# A minibinder against the strand face of a cupin barrel

A tyrosine stood out among the valines, leucines and isoleucine lining the binding site, offering a broad aromatic surface on one of the β-strands. The target was a bacterial Cupin 2 conserved barrel domain-containing protein, and the binder was a helical minibinder of 64 residues. All structures and binding outcomes here were predictions, with no experimental measurement behind them.

Target sequence: MNKVFCLFIIFFSISCAKIEKDYILPEEVSPDVYKVLLENEDVKVLEVTFAPGQSDNMHDHGVMTFYAVKGGKLQATLTDGTVRENKAPDGFVGHRNTRTTHQMKNMSNDTVKVIIVEHKNIKPIKN

Starting binder: QQQNEEDEDDFWQNQGGFSKKNRQYIRMFIQALRQAEAQNEGPDSEALQKILEALEEQLRKQQQ

This is the structural model for those sequences.
Amino acid sequence: MNKVFCLFIIFFSISCAKIEKDYILPEEVSPDVYKVLLENEDVKVLEVTFAPGQSDNMHDHGVMTFYAVKGGKLQATLTDGTVRENKAPDGFVGHRNTRTTHQMKNMSNDTVKVIIVEHKNIKPIKN
Amino acid sequence: QQQNEEDEDDFWQNQGGFSKKNRQYIRMFIQALRQAEAQNEGPDSEALQKILEALEEQLRKQQQ
Repeated sequence: MNKVFCLFIIFFSISCAKIEKDYILPEEVSPDVYKVLLENEDVKVLEVTFAPGQSDNMHDHGVMTFYAVKGGKLQATLTDGTVRENKAPDGFVGHRNTRTTHQMKNMSNDTVKVIIVEHKNIKPIKN
Repeated sequence: QQQNEEDEDDFWQNQGGFSKKNRQYIRMFIQALRQAEAQNEGPDSEALQKILEALEEQLRKQQQ
């Protein structure tokens, strides 16, 4: 009976998957797409600009409200690999109350421009 | 009715946005945009102004 084997079993039993989710800031991983216009203790305002066919990198948002300055067709890729595409017109207003983790691509032939307000004092609803 | 969760997974699918609870978010949005407007130069300042006007108008209309 190997004592080394018992140690591995005990060590394996104690390990649990409690990896805290890191928050990936869009303006850090995709500075060519996301520009911080204003940030204070309550809000972060992002100007989002996708050239035709441009992609960003996987990133997070908190609770947000957004406005399509220039709408278009965007593709979202989720962390599980799910891909979704949809269109929105200029002037579209949206709101998401969950944490959003995605990568985006502009599928349009024109620029897409969005203004995002992230509401720092509102906790996302768990999914 | 299965809404087909377009609202959860799709950035664009939140049509209308302006429920009663969202009015607070829109006011915070307007205030943040007004502060950003002071820092914005060039072509995007006109777009910011149009957004502010549209949101303020939507806020006035969305009594019910």

In the starting model, binder helix 1 and the following loop lay near target Arg84, Asn86 and Phe92. Helix 2 crossed the strands from His95 to Leu38, and helix 3 touched the tyrosine, Tyr67. Each design was made from, and compared with, the best sequence so far, called the parent sequence.

## Helix 3 and the strand face

Our calculations indicated that N4D, E6D and I51A together strongly favored complex formation. Binder positions 4 and 6 had no steady target contact before or after. In helix 3, Ile51 had rested on target Tyr67 and Val69, whereas Ala51 touched only Tyr67. Binder Ala36 also gained target Val45, and binder Asn40 packed against target Leu37 and hydrogen-bonded to its backbone. The smaller side chain may have let the helices settle closer, although its effect was not isolated. This design became the parent sequence.

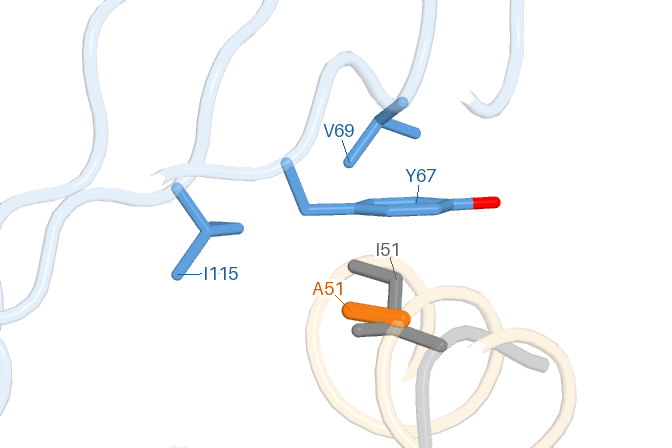
I51A beside target Tyr67, Val69 and Ile115, with the old side chain in gray, the new one in orange and target residues in blue. The close-ups each come from a single predicted structure, whose polar contacts are dashed; the text goes by what most predictions agree on, which may be fewer bonds.

Owing to D7Y, D44W and L55Y, the modelled complex weakened greatly. No reliable binding arrangement emerged. In the parent, binder Asp7 had grazed target Arg84, Asp44 had formed a salt bridge with target Lys35, and Leu55 had lain against target Tyr67 and Val93. Large rings may have crowded the helix 3 contacts, but no single change could be blamed. The parent was retained.

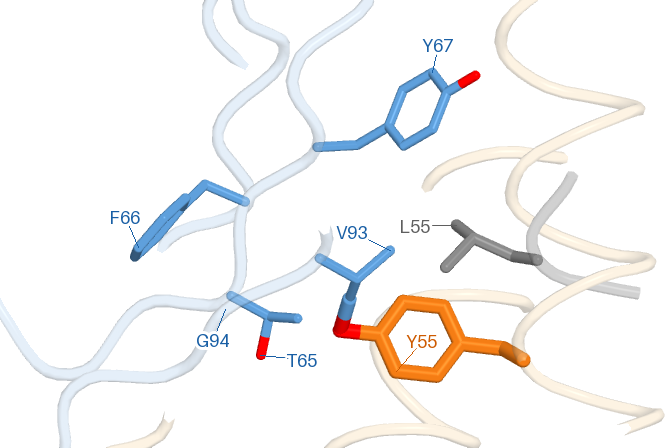
L55Y with target Thr65, Phe66, Tyr67, Gly94 and Val93.

## The margins of the interface

The Q15N design was predicted to bind about as well as the parent sequence. Neither amide, in the loop after binder helix 1, touched the target steadily, so shortening it had little to disturb. The change was not carried forward.

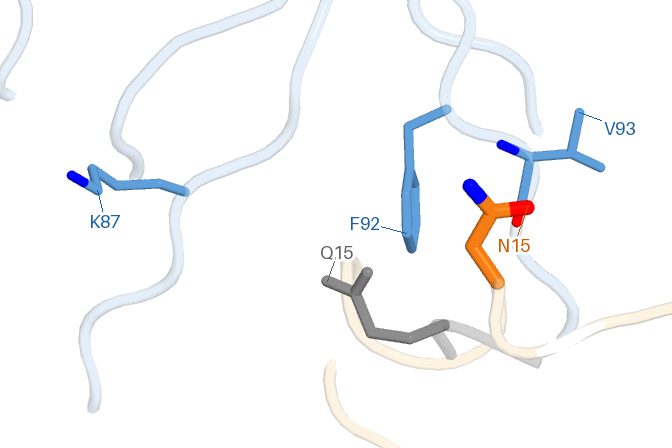
Q15N near target Lys87, Phe92 and Val93.

The effect of N22Q was to raise predicted affinity. Asn22, in binder helix 2, had only brushed target His95, and Gln22 made no steady contact. The binder shifted, however: its Phe11 met target Phe92, its Leu33 met target Ile115, and its Trp12 formed a backbone hydrogen bond with target Val93, while its Leu55 left Val93. The benefit appeared indirect, perhaps because glutamine suits a helix better than asparagine. This design became the parent sequence.

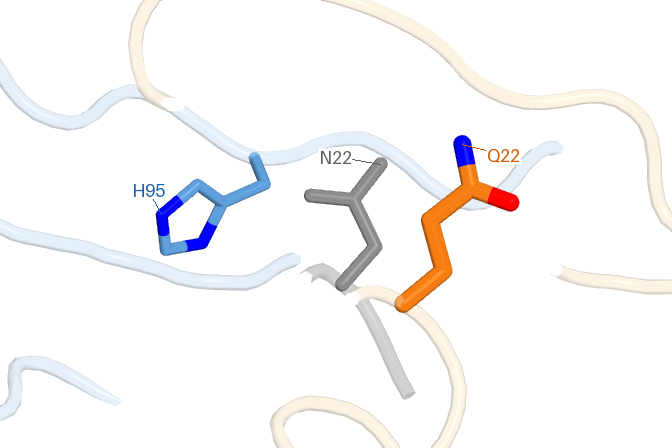
N22Q beside target His95.

Judged against the parent sequence, K50E conferred essentially no change in computed binding. Lys50 in binder helix 3 had packed against target Val69, while Glu50 only skimmed Val69 and Tyr67. Neither that contact nor the sign of the charge seemed important, and the parent was kept.

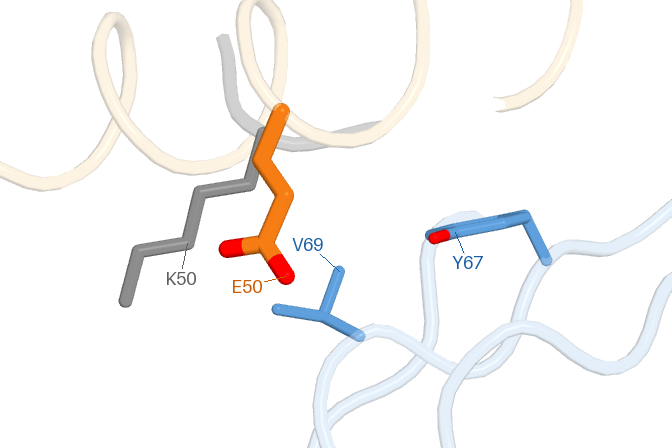
K50E beside target Tyr67 and Val69.

Introducing D6T left predicted binding about the same. Position 6, near the binder's N-terminus, had no lasting target contact with either side chain. A backbone hydrogen bond between binder Asp10 and target His95 disappeared at no evident cost. The change was not adopted.

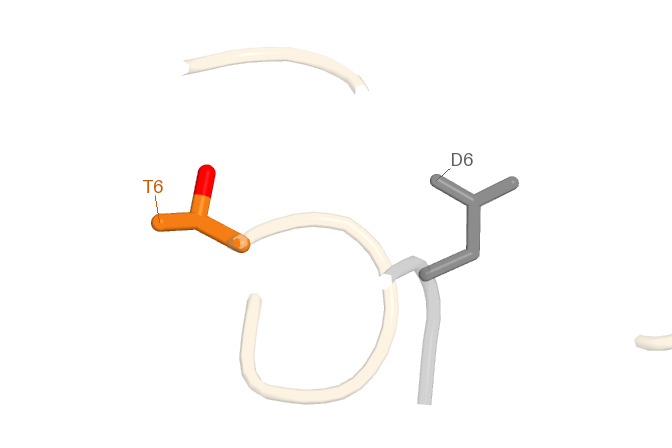
D6T, with the old binder laid onto the new pose and no target residue close enough to draw.

## Helix 1, its loop and helix 2

Our calculations indicated that D4E, D10Q and A36M strongly disfavored complex formation. Binder position 4 lost a faint contact with target Asn97, and position 10 lost its backbone hydrogen bond to target His95, a loss that D6T had tolerated. In helix 2, Met36 touched the same target residues as Ala36 (Leu37, Leu38 and Val45), but binder Leu33 came away from target Ile115. The longer methionine may have propped the helix off the strands, though it was not tested alone. The parent was retained.

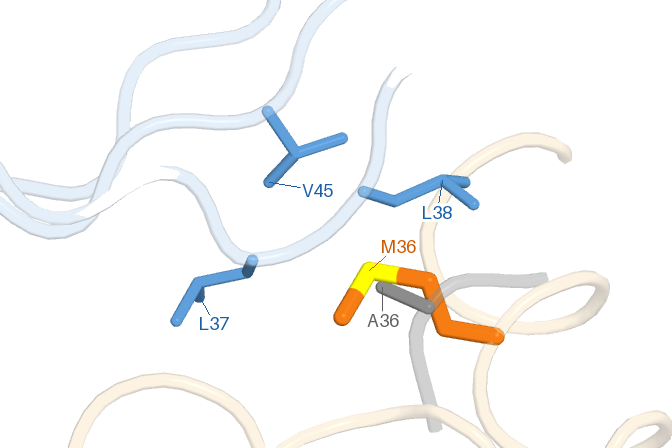
A36M against target Leu37, Leu38 and Val45.

Owing to F11Y alone, the complex was predicted to weaken greatly. Phe11 in binder helix 1 had packed on target Phe92. Tyr11 instead lay against target Ala76, Leu78, Arg96 and His102, and hydrogen-bonded to His102. Binder Trp12 moved from target Val93 toward Phe66, Asn86 and Ala88, and the backbone hydrogen bonds of binder residues 10 and 12 were lost. The hydroxyl apparently drew this segment into a less favorable arrangement despite the new contacts. The change was discarded.

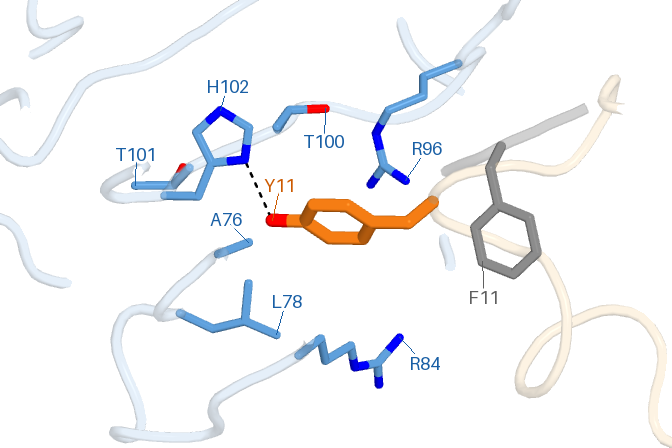
F11Y near target Ala76, Leu78, Arg84, Arg96 and His102, with the old binder laid onto the new pose.

The design combining W12Q, Y25N and M28N was predicted to bind far more loosely than the parent sequence. The model could not place it with confidence. Binder Trp12 had covered target Val93 and His95, Tyr25 had covered His95 and Ile122, and Met28 had rested on His119. Replacing these large side chains with amides probably removed too much buried surface at once. The parent was kept.

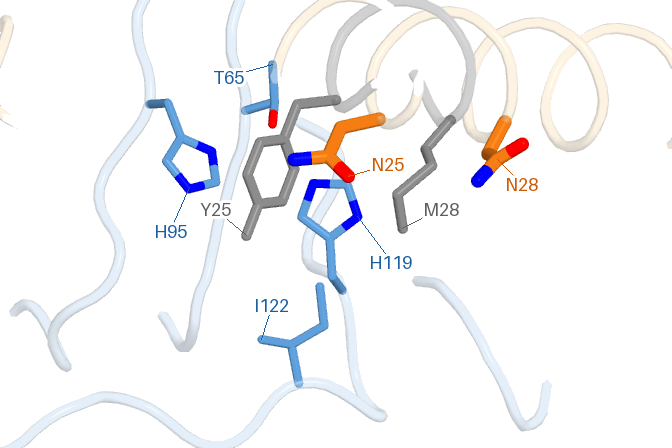
Y25N and M28N near target Thr65, His95, His119 and Ile122, with the variant laid onto the earlier design's pose.

## The central strands and the Lys35 edge

The combined effect of E5D, F29S and A54G was to raise predicted affinity. Binder position 5 remained out of steady contact. In helix 2, Phe29 had spanned target Thr65, Phe66, Tyr67, Ile115 and Val117. Ser29 kept Thr65 and Val117 and formed hydrogen bonds with Thr65 and His119, suggesting that a small hydroxyl suited this polar spot. In helix 3, position 54 went from packing on target Tyr67 to merely grazing it and Val93.

The binder also shifted, bringing its Leu33 onto target Val117, Gln22 onto His95, and Trp12 onto Phe92 in place of Phe11. Binder residues 10 and 12 lost their backbone hydrogen bonds, so those bonds were evidently dispensable in this pose. The gain could not be assigned to one change, and all three entered the parent sequence.

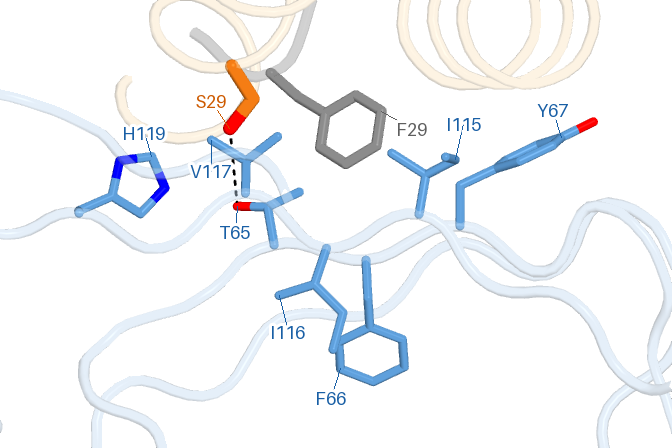
F29S among target Thr65, Phe66, Tyr67, Ile115, Val117 and His119.

Judged against the parent sequence, D44L conferred diminished binding in the calculations. Asp44 in binder helix 3 had paired with target Lys35 and packed on Leu37, although it also lay near the like-charged Glu47. Leu44 held no steady contact. As the pose moved, binder Trp12 left target Phe92 for His95, and binder Ala36 left target Val45. Leucine seemed unable to hold this edge in place, and the parent was retained.

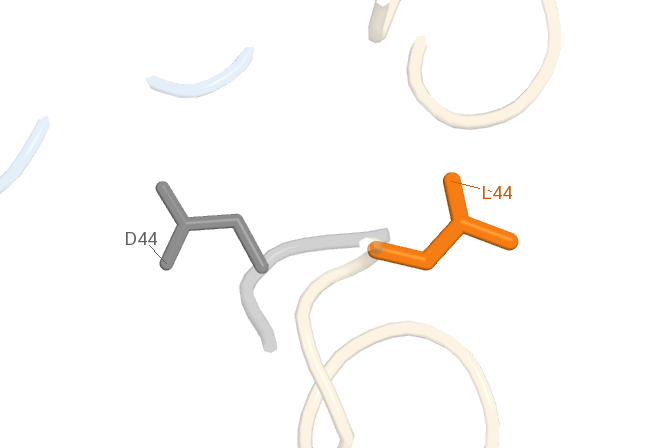
D44L, with the old binder laid onto the new pose and no target residue close enough to draw.

Introducing S29T, A36G and A51P sharply lowered predicted binding. Binder Thr29 kept the hydrogen bond to target His119 but lost the one to Thr65. Gly36 hardly reached target Leu38, and neighboring binder Gln35 and Asn40 let go of Leu38 and Leu37. Pro51 still touched target Tyr67 and Ile115. Glycine and proline both tend to destabilize helices, which may have added to these losses, but the three effects were not separated. The design was set aside.

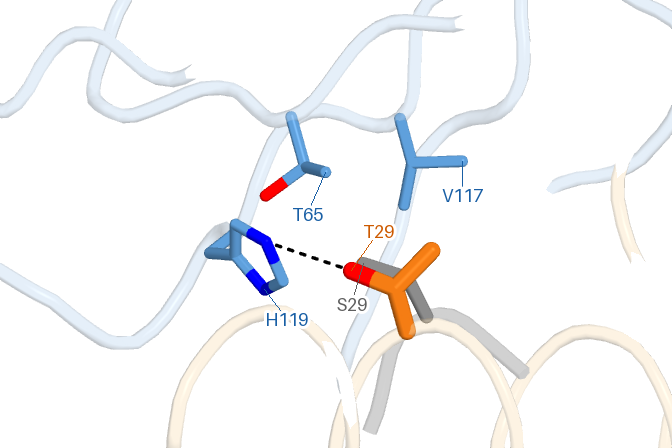
S29T beside target Thr65, Val117 and His119.

Our calculations indicated that Q39P was roughly neutral toward complex formation. At the end of binder helix 2, a faint contact with target Leu38 gave way to one with Leu37. Proline was presumably easier to accommodate where the helix ended. Binder Glu8 gained contacts with target Ala76, Leu78 and Arg84 without clear benefit, and the parent was kept.

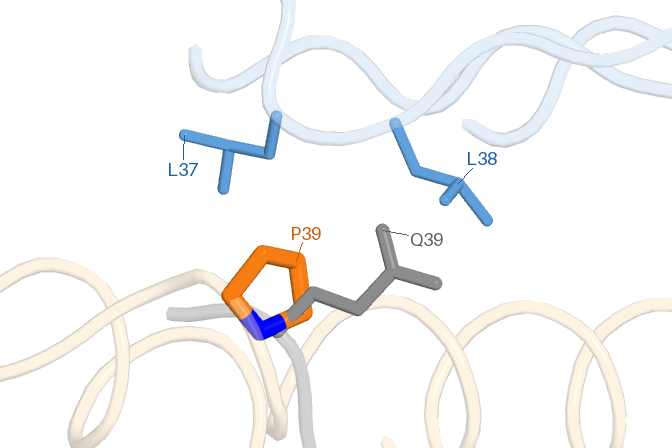
Q39P beside target Leu37 and Leu38.

With D44V, the modelled complex stayed about as stable as before. Binder Val44 lost the salt bridge to target Lys35 but, unlike Leu44, remained on Leu37 and also removed the repulsion with Glu47. Binder residues 35, 36 and 40 lost contacts while residues 7 and 8 gained some. The salt bridge was therefore not essential, and a compact side chain reaching Leu37 may have been enough. The change was not adopted.

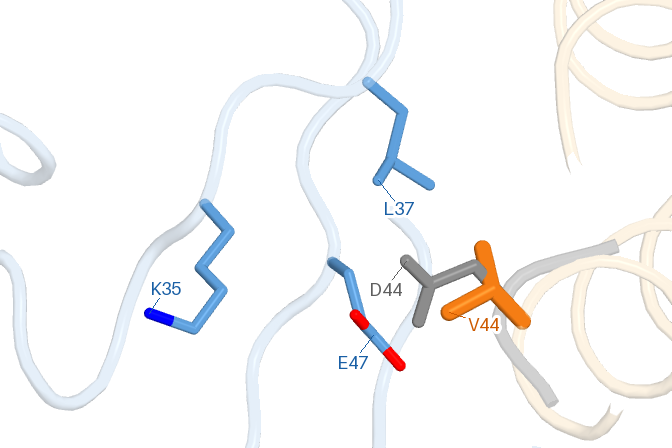
D44V with target Lys35, Leu37 and Glu47.

## The binder loop and its neighbors

The design carrying D7W, W12H and I26N was predicted to be on par with the parent sequence. Binder Trp12 had packed on target Phe66, Asn86 and Phe92, whereas His12 had no steady contact. In a shifted pose, binder Trp7 reached Asn86, and Asn26 hydrogen-bonded to target His95, where Ile26 had only grazed Thr65. These gains may have offset the losses, which included the contact of binder Leu55 with target Tyr67. The parent was retained.

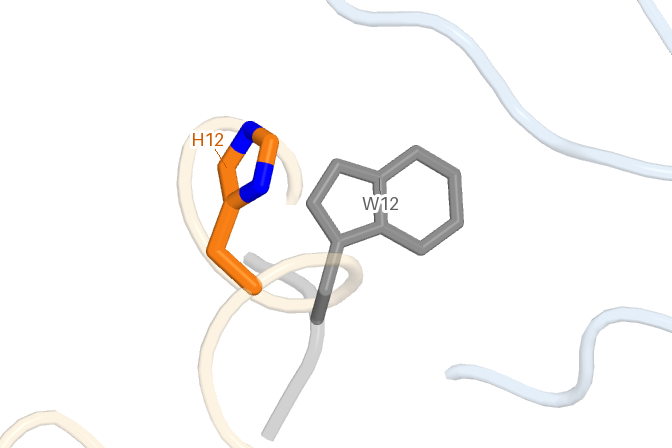
W12H, with the old binder laid onto the new pose and no target residue close enough to draw.

The effect of W12Y, S29F and K50E together was to lower predicted affinity. Binder Tyr12 lay on target Val93, Gly94 and His95, away from the tryptophan's patch around Phe92. Phe29 regained broad packing but lost the serine's hydrogen bonds to target Thr65 and His119, and binder Leu33 left target Val117. Glu50 touched target Val69. Because K50E had been neutral in an earlier parent, the other changes were the likelier causes. None was carried forward.

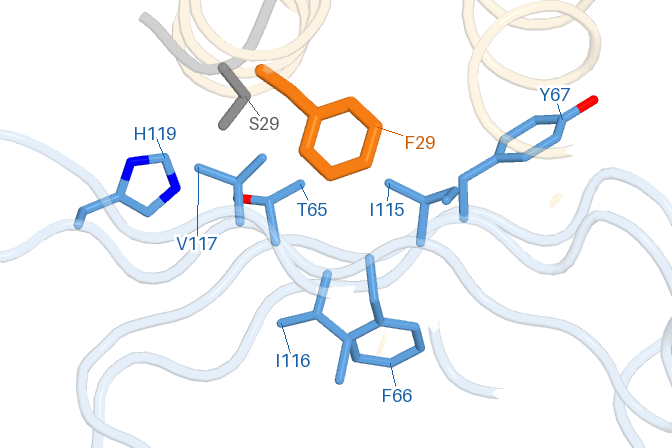
S29F among target Thr65, Phe66, Tyr67, Ile115, Val117 and His119.

Judged against the parent sequence, G17K conferred no appreciable change in predicted binding. This binder loop position had no steady target contact as glycine or lysine. New contacts from binder Asp7 to target Arg96 and from binder Glu8 to target Ala76 and Leu78 brought no evident advantage. The parent was kept.

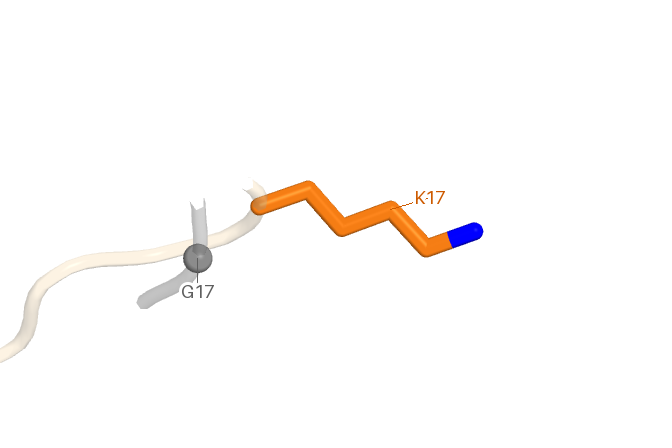
G17K, with no target residue close enough to draw.

## The interface as a whole

The best design carried N4D, E5D, E6D, N22Q, F29S, I51A and A54G. It had a confidently modelled interface and was predicted to bind far better than the starting binder.

Final binder: QQQDDDDEDDFWQNQGGFSKKQRQYIRMSIQALRQAEAQNEGPDSEALQKALEGLEEQLRKQQQ

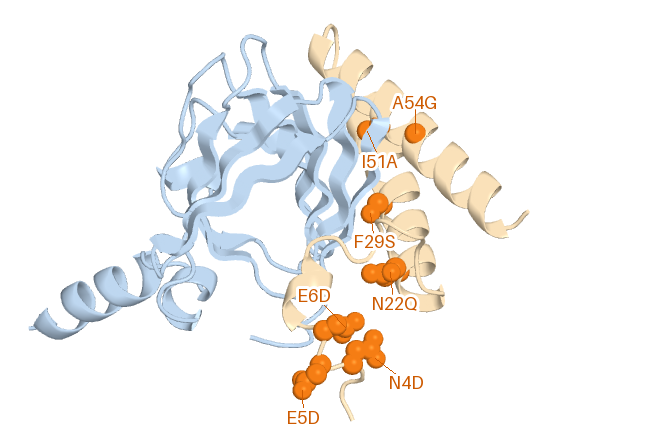
The final complex, with the target in pale blue, the binder in pale orange and side chains that differ from the start as orange spheres.

The predictions favored small side chains where the binder's helices lay against the strands: serine at 29 for target Thr65 and His119, alanine at 36 for Leu38 and Val45, and alanine at 51 for Tyr67 and Ile115. These preferences were inferred from combined changes. Around them, binder Leu33, Leu48 and Leu55 supplied nonpolar packing on target Val117, Leu37, Ile115, Tyr67 and Val93. Binder Tyr25 covered target His95 and Ile122, and Trp12 covered Phe66, Asn86 and Phe92, although Trp12 could be replaced when other changes accompanied it.

Single changes favored glutamine over asparagine at binder position 22, phenylalanine over tyrosine at 11, and aspartate or valine over leucine at 44. Positions 6, 15, 17, 39 and 50 tolerated the substitutions tried. More tentatively, the predictions argued against adding large rings at 44 and 55, putting methionine or glycine at 36 or proline at 51, and trading the large side chains at 12, 25 and 28 for amides all at once.